Residue substitutions in a minibinder against Campylobacter phytanoyl-CoA dioxygenase

The target was phytanoyl-CoA dioxygenase from Campylobacter.

Target sequence: MRKIRELLAKSLFRLASTDYQTQYIDNSTIYEYVVPEDLIEEVANFCREAQLDCFKNNFSERELEFANILRNKILNLPNGDIYGTNIWAELKIDAEKFLNILGYQIKDFDYSTIDNIDRNELGK

Starting minibinder sequence: SEEARRIRRSFYKGLRKANTIEALREEALKFLRDFKAEGLYPSLIILVAIRGKHEDDEEIQSAIKSF

Every structure and binding outcome described here came from computation, and none was measured experimentally.

The first round applied A18→D + I46→R + K53→H to the starting design, the initial baseline. The backbone of binder loop residue A18 hydrogen-bonded to target R48. In helix 3, I46 grazed target D38, while K53 lay against target F46 and formed a salt bridge with E49. Predicted binding was far weaker. The variant could not be placed reliably on the target, leaving the cause unresolved.

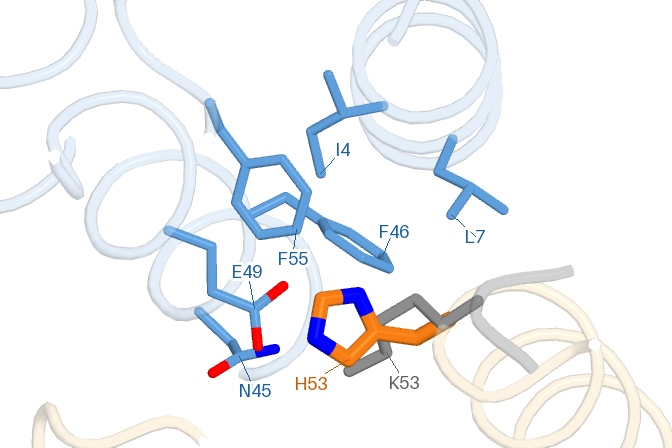
K53→H near target L7, F46 and E49, with the old side chain in gray, the new one in orange and target residues in blue. These views use one predicted model apiece and draw its polar contacts as dashes; some don't hold up in repeat predictions, and the text doesn't count them.

The second round combined L44→V + K53→N + I64→V. Besides K53, this altered binder L44 in helix 3, which touched target D115 and I117, and I64 in helix 4, which touched target L122. Computed binding went down. No dependable model of the complex emerged, and no single substitution could be blamed.

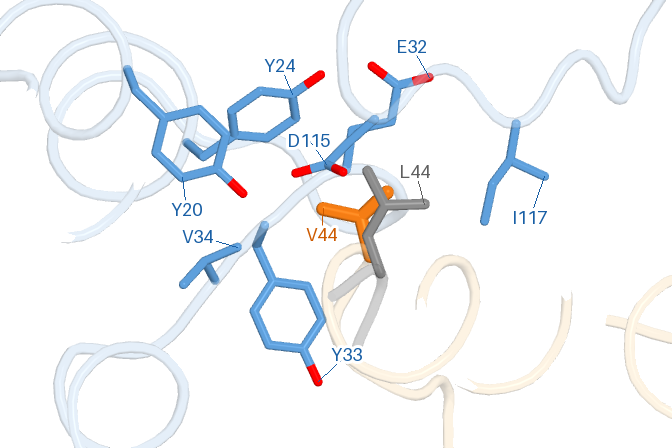
L44→V among target Y24, Y33, D115 and I117.

Next came L15→Y + F67→M. Binder L15, in helix 1, hydrogen-bonded through its backbone to target R48, and the terminal F67 brushed target R119. Predicted affinity was lower, with a binding geometry too uncertain to interpret.

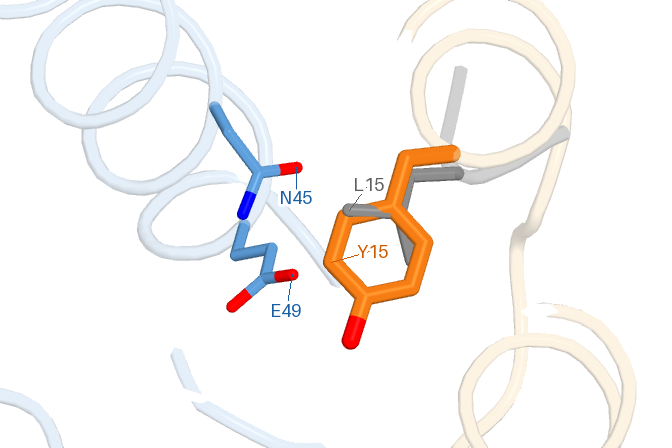
L15→Y beside target N45 and E49.

The fourth round made L15→S alone, placing a small polar side chain at the position bonded to target R48. Predicted binding was weaker. The backbone bond survived and new polar contacts appeared elsewhere, but binder Y12 lost its hold on target E42, and binder I21 left target F55. Leucine's bulk may have helped to seat this part of the binder.

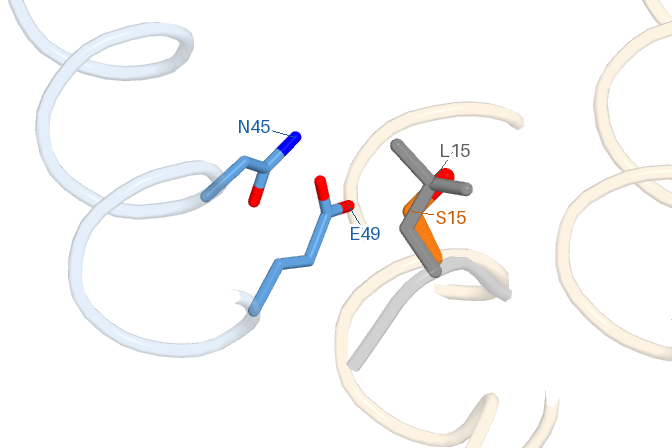
L15→S with target N45 and E49.

Y41→R changed a binder loop residue that rested on target Y31 and made a backbone hydrogen bond to Y33. Computed binding was essentially unchanged, and the baseline stood. Arginine kept the backbone bond without the Y31 contact, suggesting that the aromatic ring was dispensable.

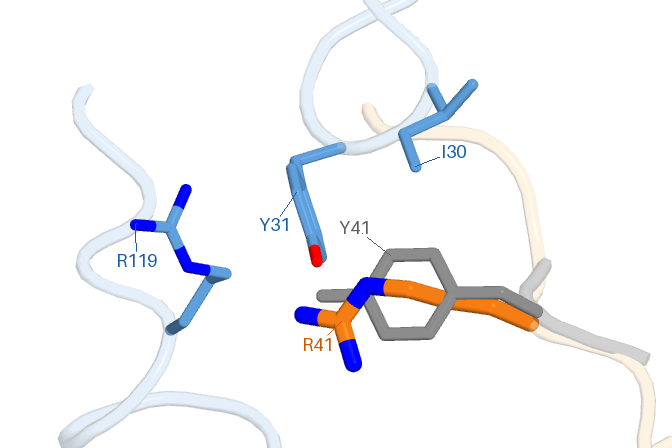
Y41→R near target I30, Y31 and R119.

The sixth round paired L15→Y + Y41→H, at the binder positions whose backbones bonded to target R48 and Y33, respectively. Predicted affinity was lower, and the bound arrangement was uncertain. Both variants carrying Y15 had now fared poorly, although neither isolated it.

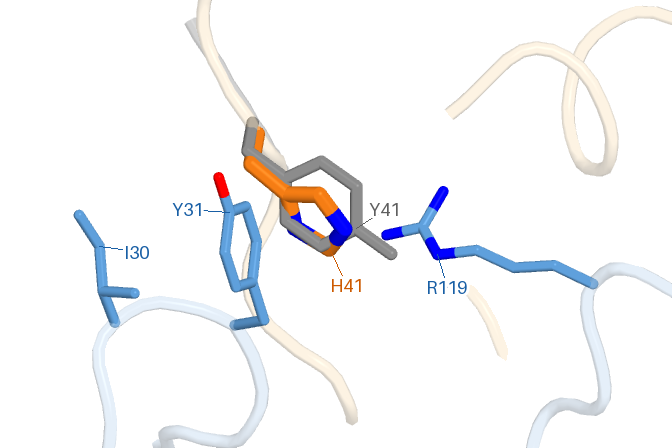
Y41→H near target I30, Y31 and R119.

L15→S + I21→W + K65→Q followed. Alongside L15, it replaced binder I21 in helix 2, which touched target F55, and K65 in helix 4, which met target G123 and K124 and hydrogen-bonded to the latter's backbone. Computed binding went down, with no trustworthy geometry to inspect. L15→S, already unfavorable alone, could have contributed.

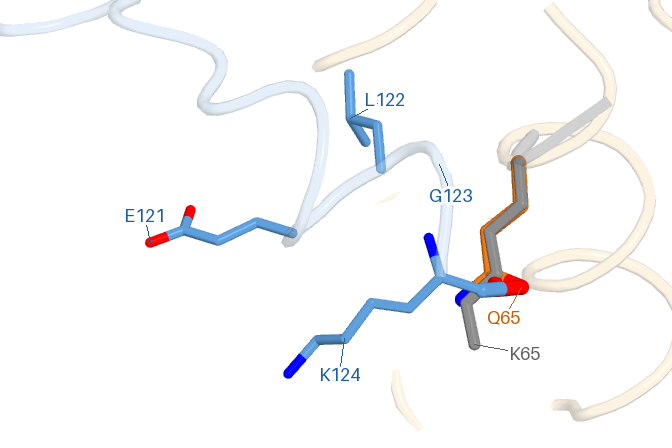
K65→Q beside target L122, G123 and K124.

The eighth round introduced I45→S in binder helix 3, where isoleucine lay against target R14, V34, D38, L39 and E42. Predicted binding was stronger, and the variant became the baseline. Serine still touched R14 and added a hydrogen bond to E42. Binder Y12 also gained a bond to target D38, although binder I21 left target F55. A hydroxyl probably suited these largely charged surroundings better than a hydrocarbon, which shields charges from water without offering them a partner.

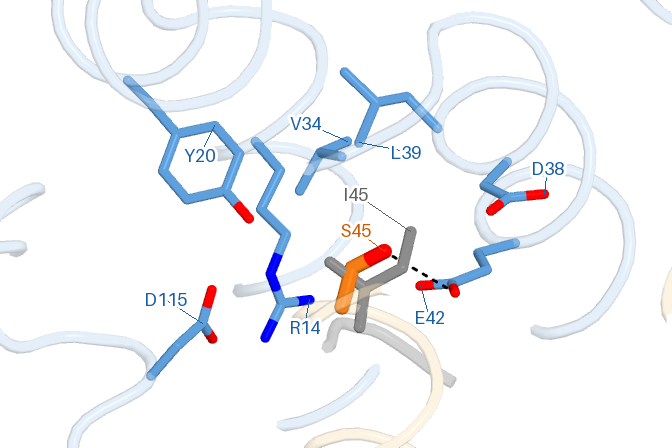
I45→S among target R14, V34, D38, L39 and E42.

One helical turn along, V48→S replaced a binder valine resting against target D115. Computed binding went up sharply, and the substitution was carried forward. Serine preserved that contact while hydrogen-bonding to both target R14 and D115. Nearby, binder K53 reached target L7 and binder S45 drew away from R14. The likely explanation was again that a small hydroxyl group, able both to donate and to accept hydrogen bonds, satisfied charged groups that a nonpolar residue had merely covered.

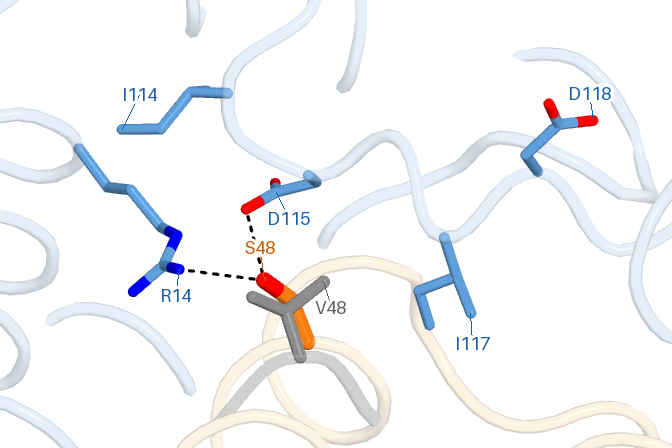
V48→S with target R14, D115 and I117.

The tenth round tried L15→F. In this baseline, the binder's leucine touched target N45 as well as bonding to R48. Predicted affinity was much lower. Phenylalanine retained both interactions, but binder L24 lost contact with target F55. Since smaller serine and larger phenylalanine each disturbed contacts elsewhere, leucine's size and shape probably helped to position helices 1 and 2.

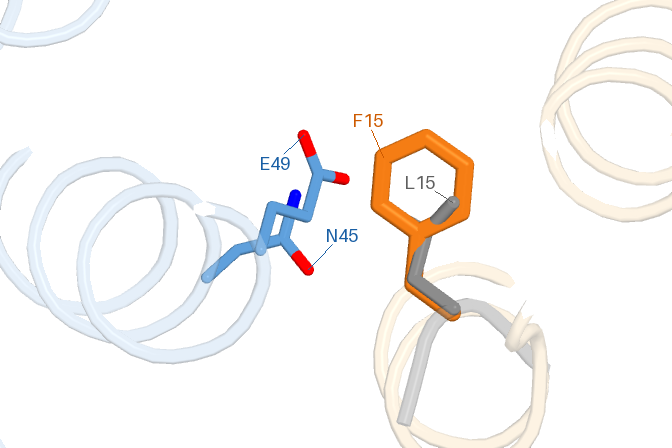
L15→F beside target N45 and E49.

L44→Y + A49→L + R51→L altered binder helix 3. L44 touched target Y24 and D115 and shared a backbone hydrogen bond with Y33, A49 met target F46, and R51 met target I117. Predicted binding was far weaker. Yet Y44 added contact with target E32 and a hydrogen bond to N116, L49 reached target E42, and L51 reached target L122, while binder K53 lost target L7. These contacts did not readily explain the decline, though crowding charged groups with bulky side chains may have been costly.

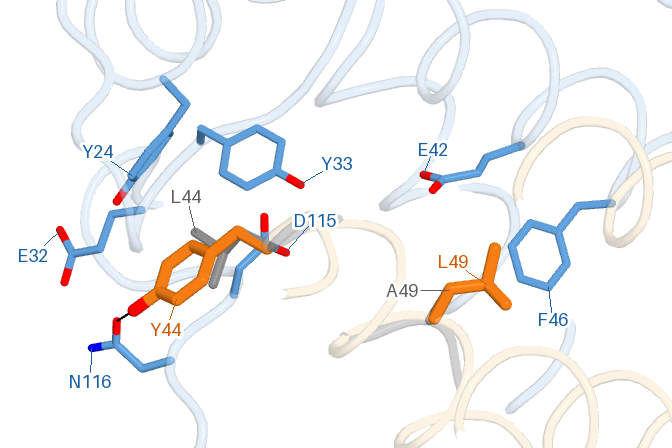
L44→Y + A49→L among target Y24, E32, E42, F46 and N116.

In the twelfth round, R16→F replaced an arginine in binder helix 1 that formed a salt bridge with target E41. Computed binding went down. Phenylalanine lay against target R71 and made a backbone hydrogen bond to R48, but these apparently failed to compensate for the lost charge pair.

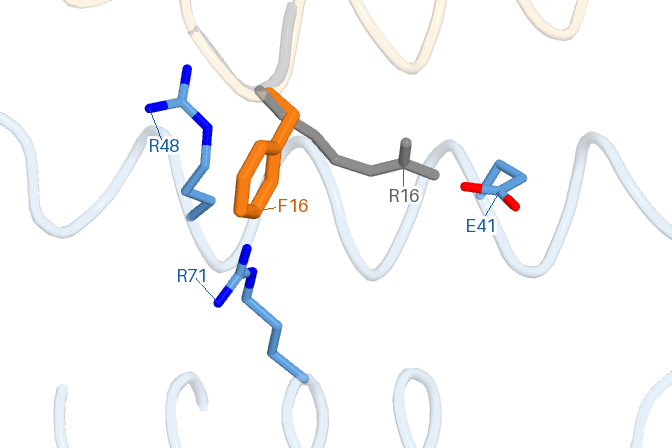
R16→F near target E41, R48 and R71.

K65→I changed the binder's helix 4 lysine, which by then touched target L122 and hydrogen-bonded to its backbone. Predicted affinity stayed about level, and lysine was retained. Isoleucine kept the contact without the bond, which therefore seemed to contribute little.

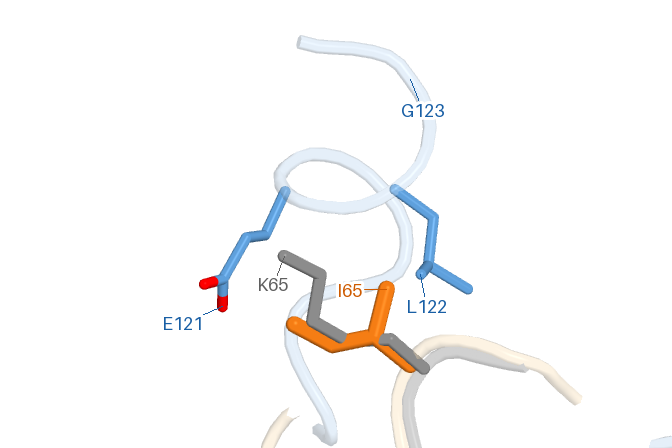
K65→I beside target E121, L122 and G123.

The fourteenth round combined Y12→F + A49→N. Binder Y12, in helix 1, lay across target D38, E41 and E42 and hydrogen-bonded to D38, while A49 touched target F46. Predicted affinity was higher, and both substitutions entered the baseline. F12 kept the ring contacts without the bond, and N49 hydrogen-bonded to target R14 while remaining against F46. Binder S45 regained contact with R14, although binder S43 and I46 lost bonds to target D38 and E42, respectively. Another polar partner for R14 was a plausible benefit, but neither substitution was tested alone.

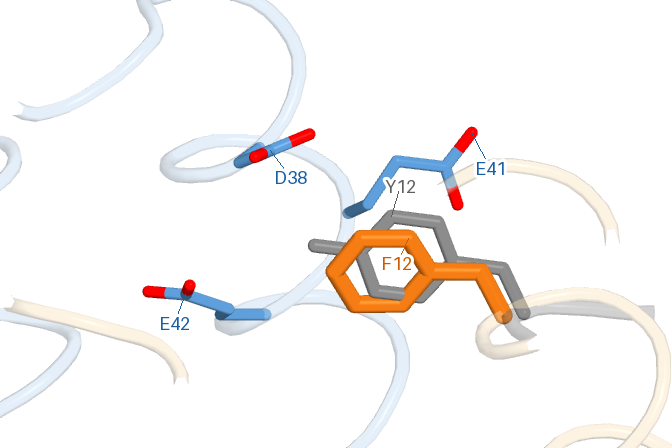
Y12→F against target D38, E41 and E42.

L47→I shifted the branch point of a side chain in binder helix 3 that touched target I117. Computed binding hardly moved, so the baseline remained. Isoleucine made no persistent target contact, and binder R51 also left I117, suggesting that these contacts mattered little.

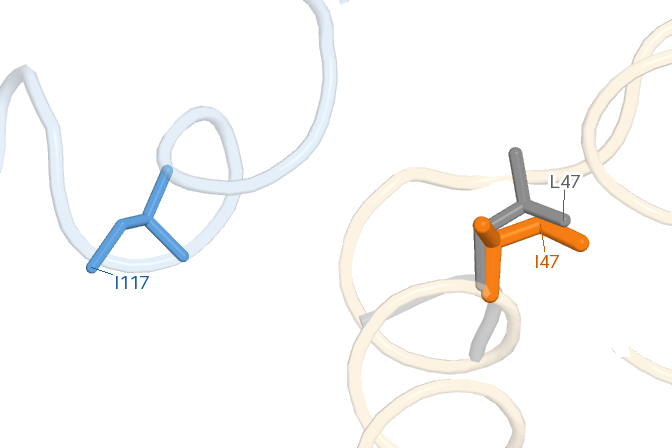
L47→I near target I117.

The sixteenth round made S43→P + G52→D + K53→E. Binder loop residue S43 touched target Y33 and made a backbone hydrogen bond to it. In helix 3, G52 grazed target L7, while K53 met target L7 and F46 and paired with E49. Predicted binding was stronger, and all three were kept. D52 formed a salt bridge with target K10, P43 stayed against Y33 without the bond, and E53 retained L7 but sat near the like-charged E49. Elsewhere, binder R8 gained a salt bridge with target E37 and binder K65 a backbone bond to target N120, while binder S48 lost its bond to target R14. The new charge pairs, perhaps with a loop stiffened by proline, may have outweighed the losses, but their contributions could not be separated.

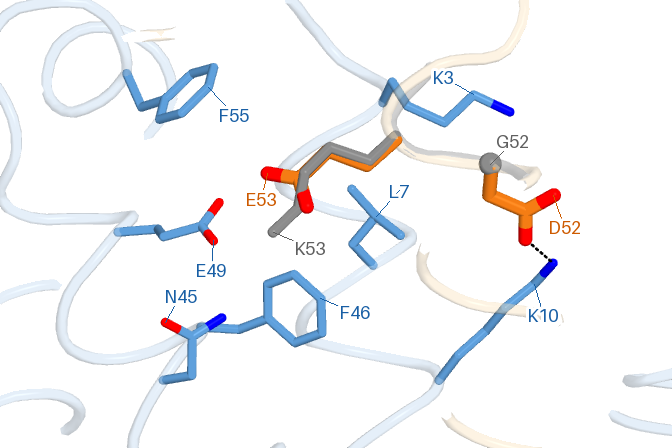
G52→D + K53→E near target L7, K10, F46 and E49.

N49→D placed a negative charge at the binder position that hydrogen-bonded to target R14 and touched F46. Predicted affinity was about the same, and asparagine stayed. Aspartate formed a salt bridge with R14 but also lay close to target E42, so attraction and repulsion may have cancelled.

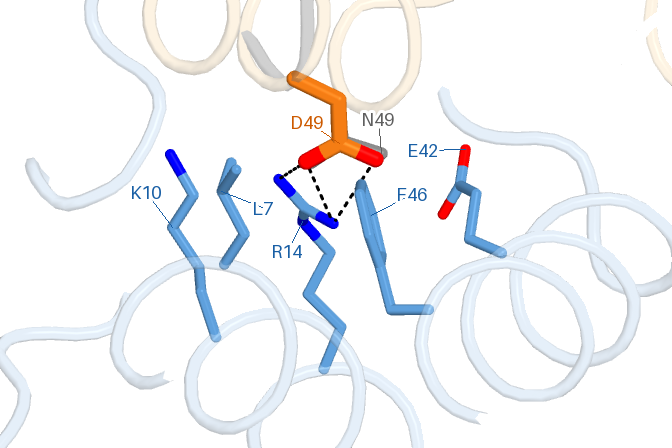
N49→D among target R14, E42 and F46.

L44→A + L47→A shortened two leucines in binder helix 3. L44 touched target Y24, E32 and D115 and shared a backbone bond with Y33, whereas L47 only skimmed target I117 and R119. Computed binding showed no appreciable change, and the pair was not adopted. A44 kept Y24 and the backbone bond, and A47 touched I117. The bulk of these leucines thus appeared largely unnecessary.

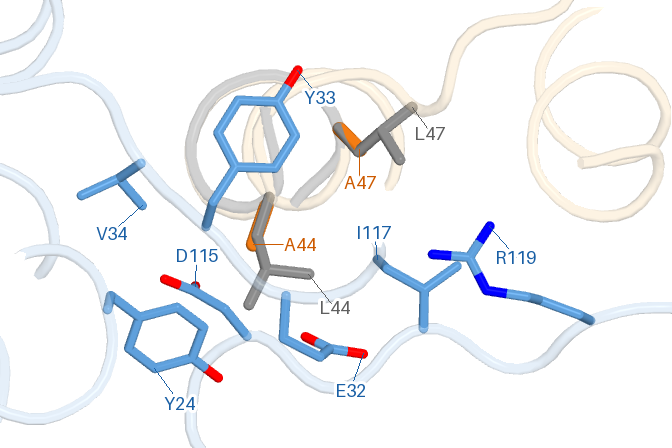
L44→A + L47→A with target Y24, Y33, D115 and I117.

The best design was the baseline from the sixteenth round, carrying Y12→F + S43→P + I45→S + V48→S + A49→N + G52→D + K53→E. Its predicted binding was far stronger than that of the starting design, and its interface was modelled with confidence.

Final sequence: SEEARRIRRSFFKGLRKANTIEALREEALKFLRDFKAEGLYPPLSILSNIRDEHEDDEEIQSAIKSF

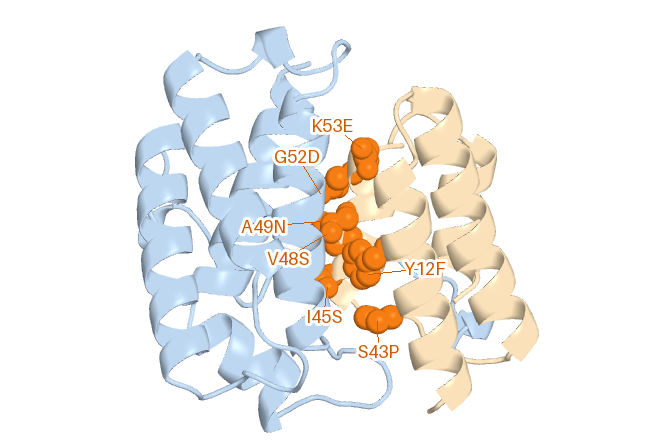
The whole final complex, with the target in pale blue, the binder in pale orange and the side chains that differ from the start as orange spheres.

Overall, the predictions favored small polar side chains where binder helix 3 faced the target's charged R14, E42 and D115. Serines at binder positions 45 and 48 had the clearest support, since each raised predicted affinity as a single substitution. Asparagine at 49, facing target R14, and aspartate at 52, facing target K10, fitted the same preference for polarity, but their gains came only in combinations, as did those of binder F12, P43 and E53.

In binder helix 1, the predictions favored leucine at 15 and arginine at 16, the latter paired with target E41, while an aromatic ring at 12 lay across target D38, E41 and E42. Backbone hydrogen bonds to target R48 and Y33 persisted in the final design, and binder positions 41, 44, 47 and 65 tolerated some side-chain change. The substitutions to avoid were those that resized L15 or removed the R16 salt bridge and, less certainly, those that added hydrophobic bulk to helix 3. On this surface, computed binding responded better to well-matched polar partners than to additional contact alone.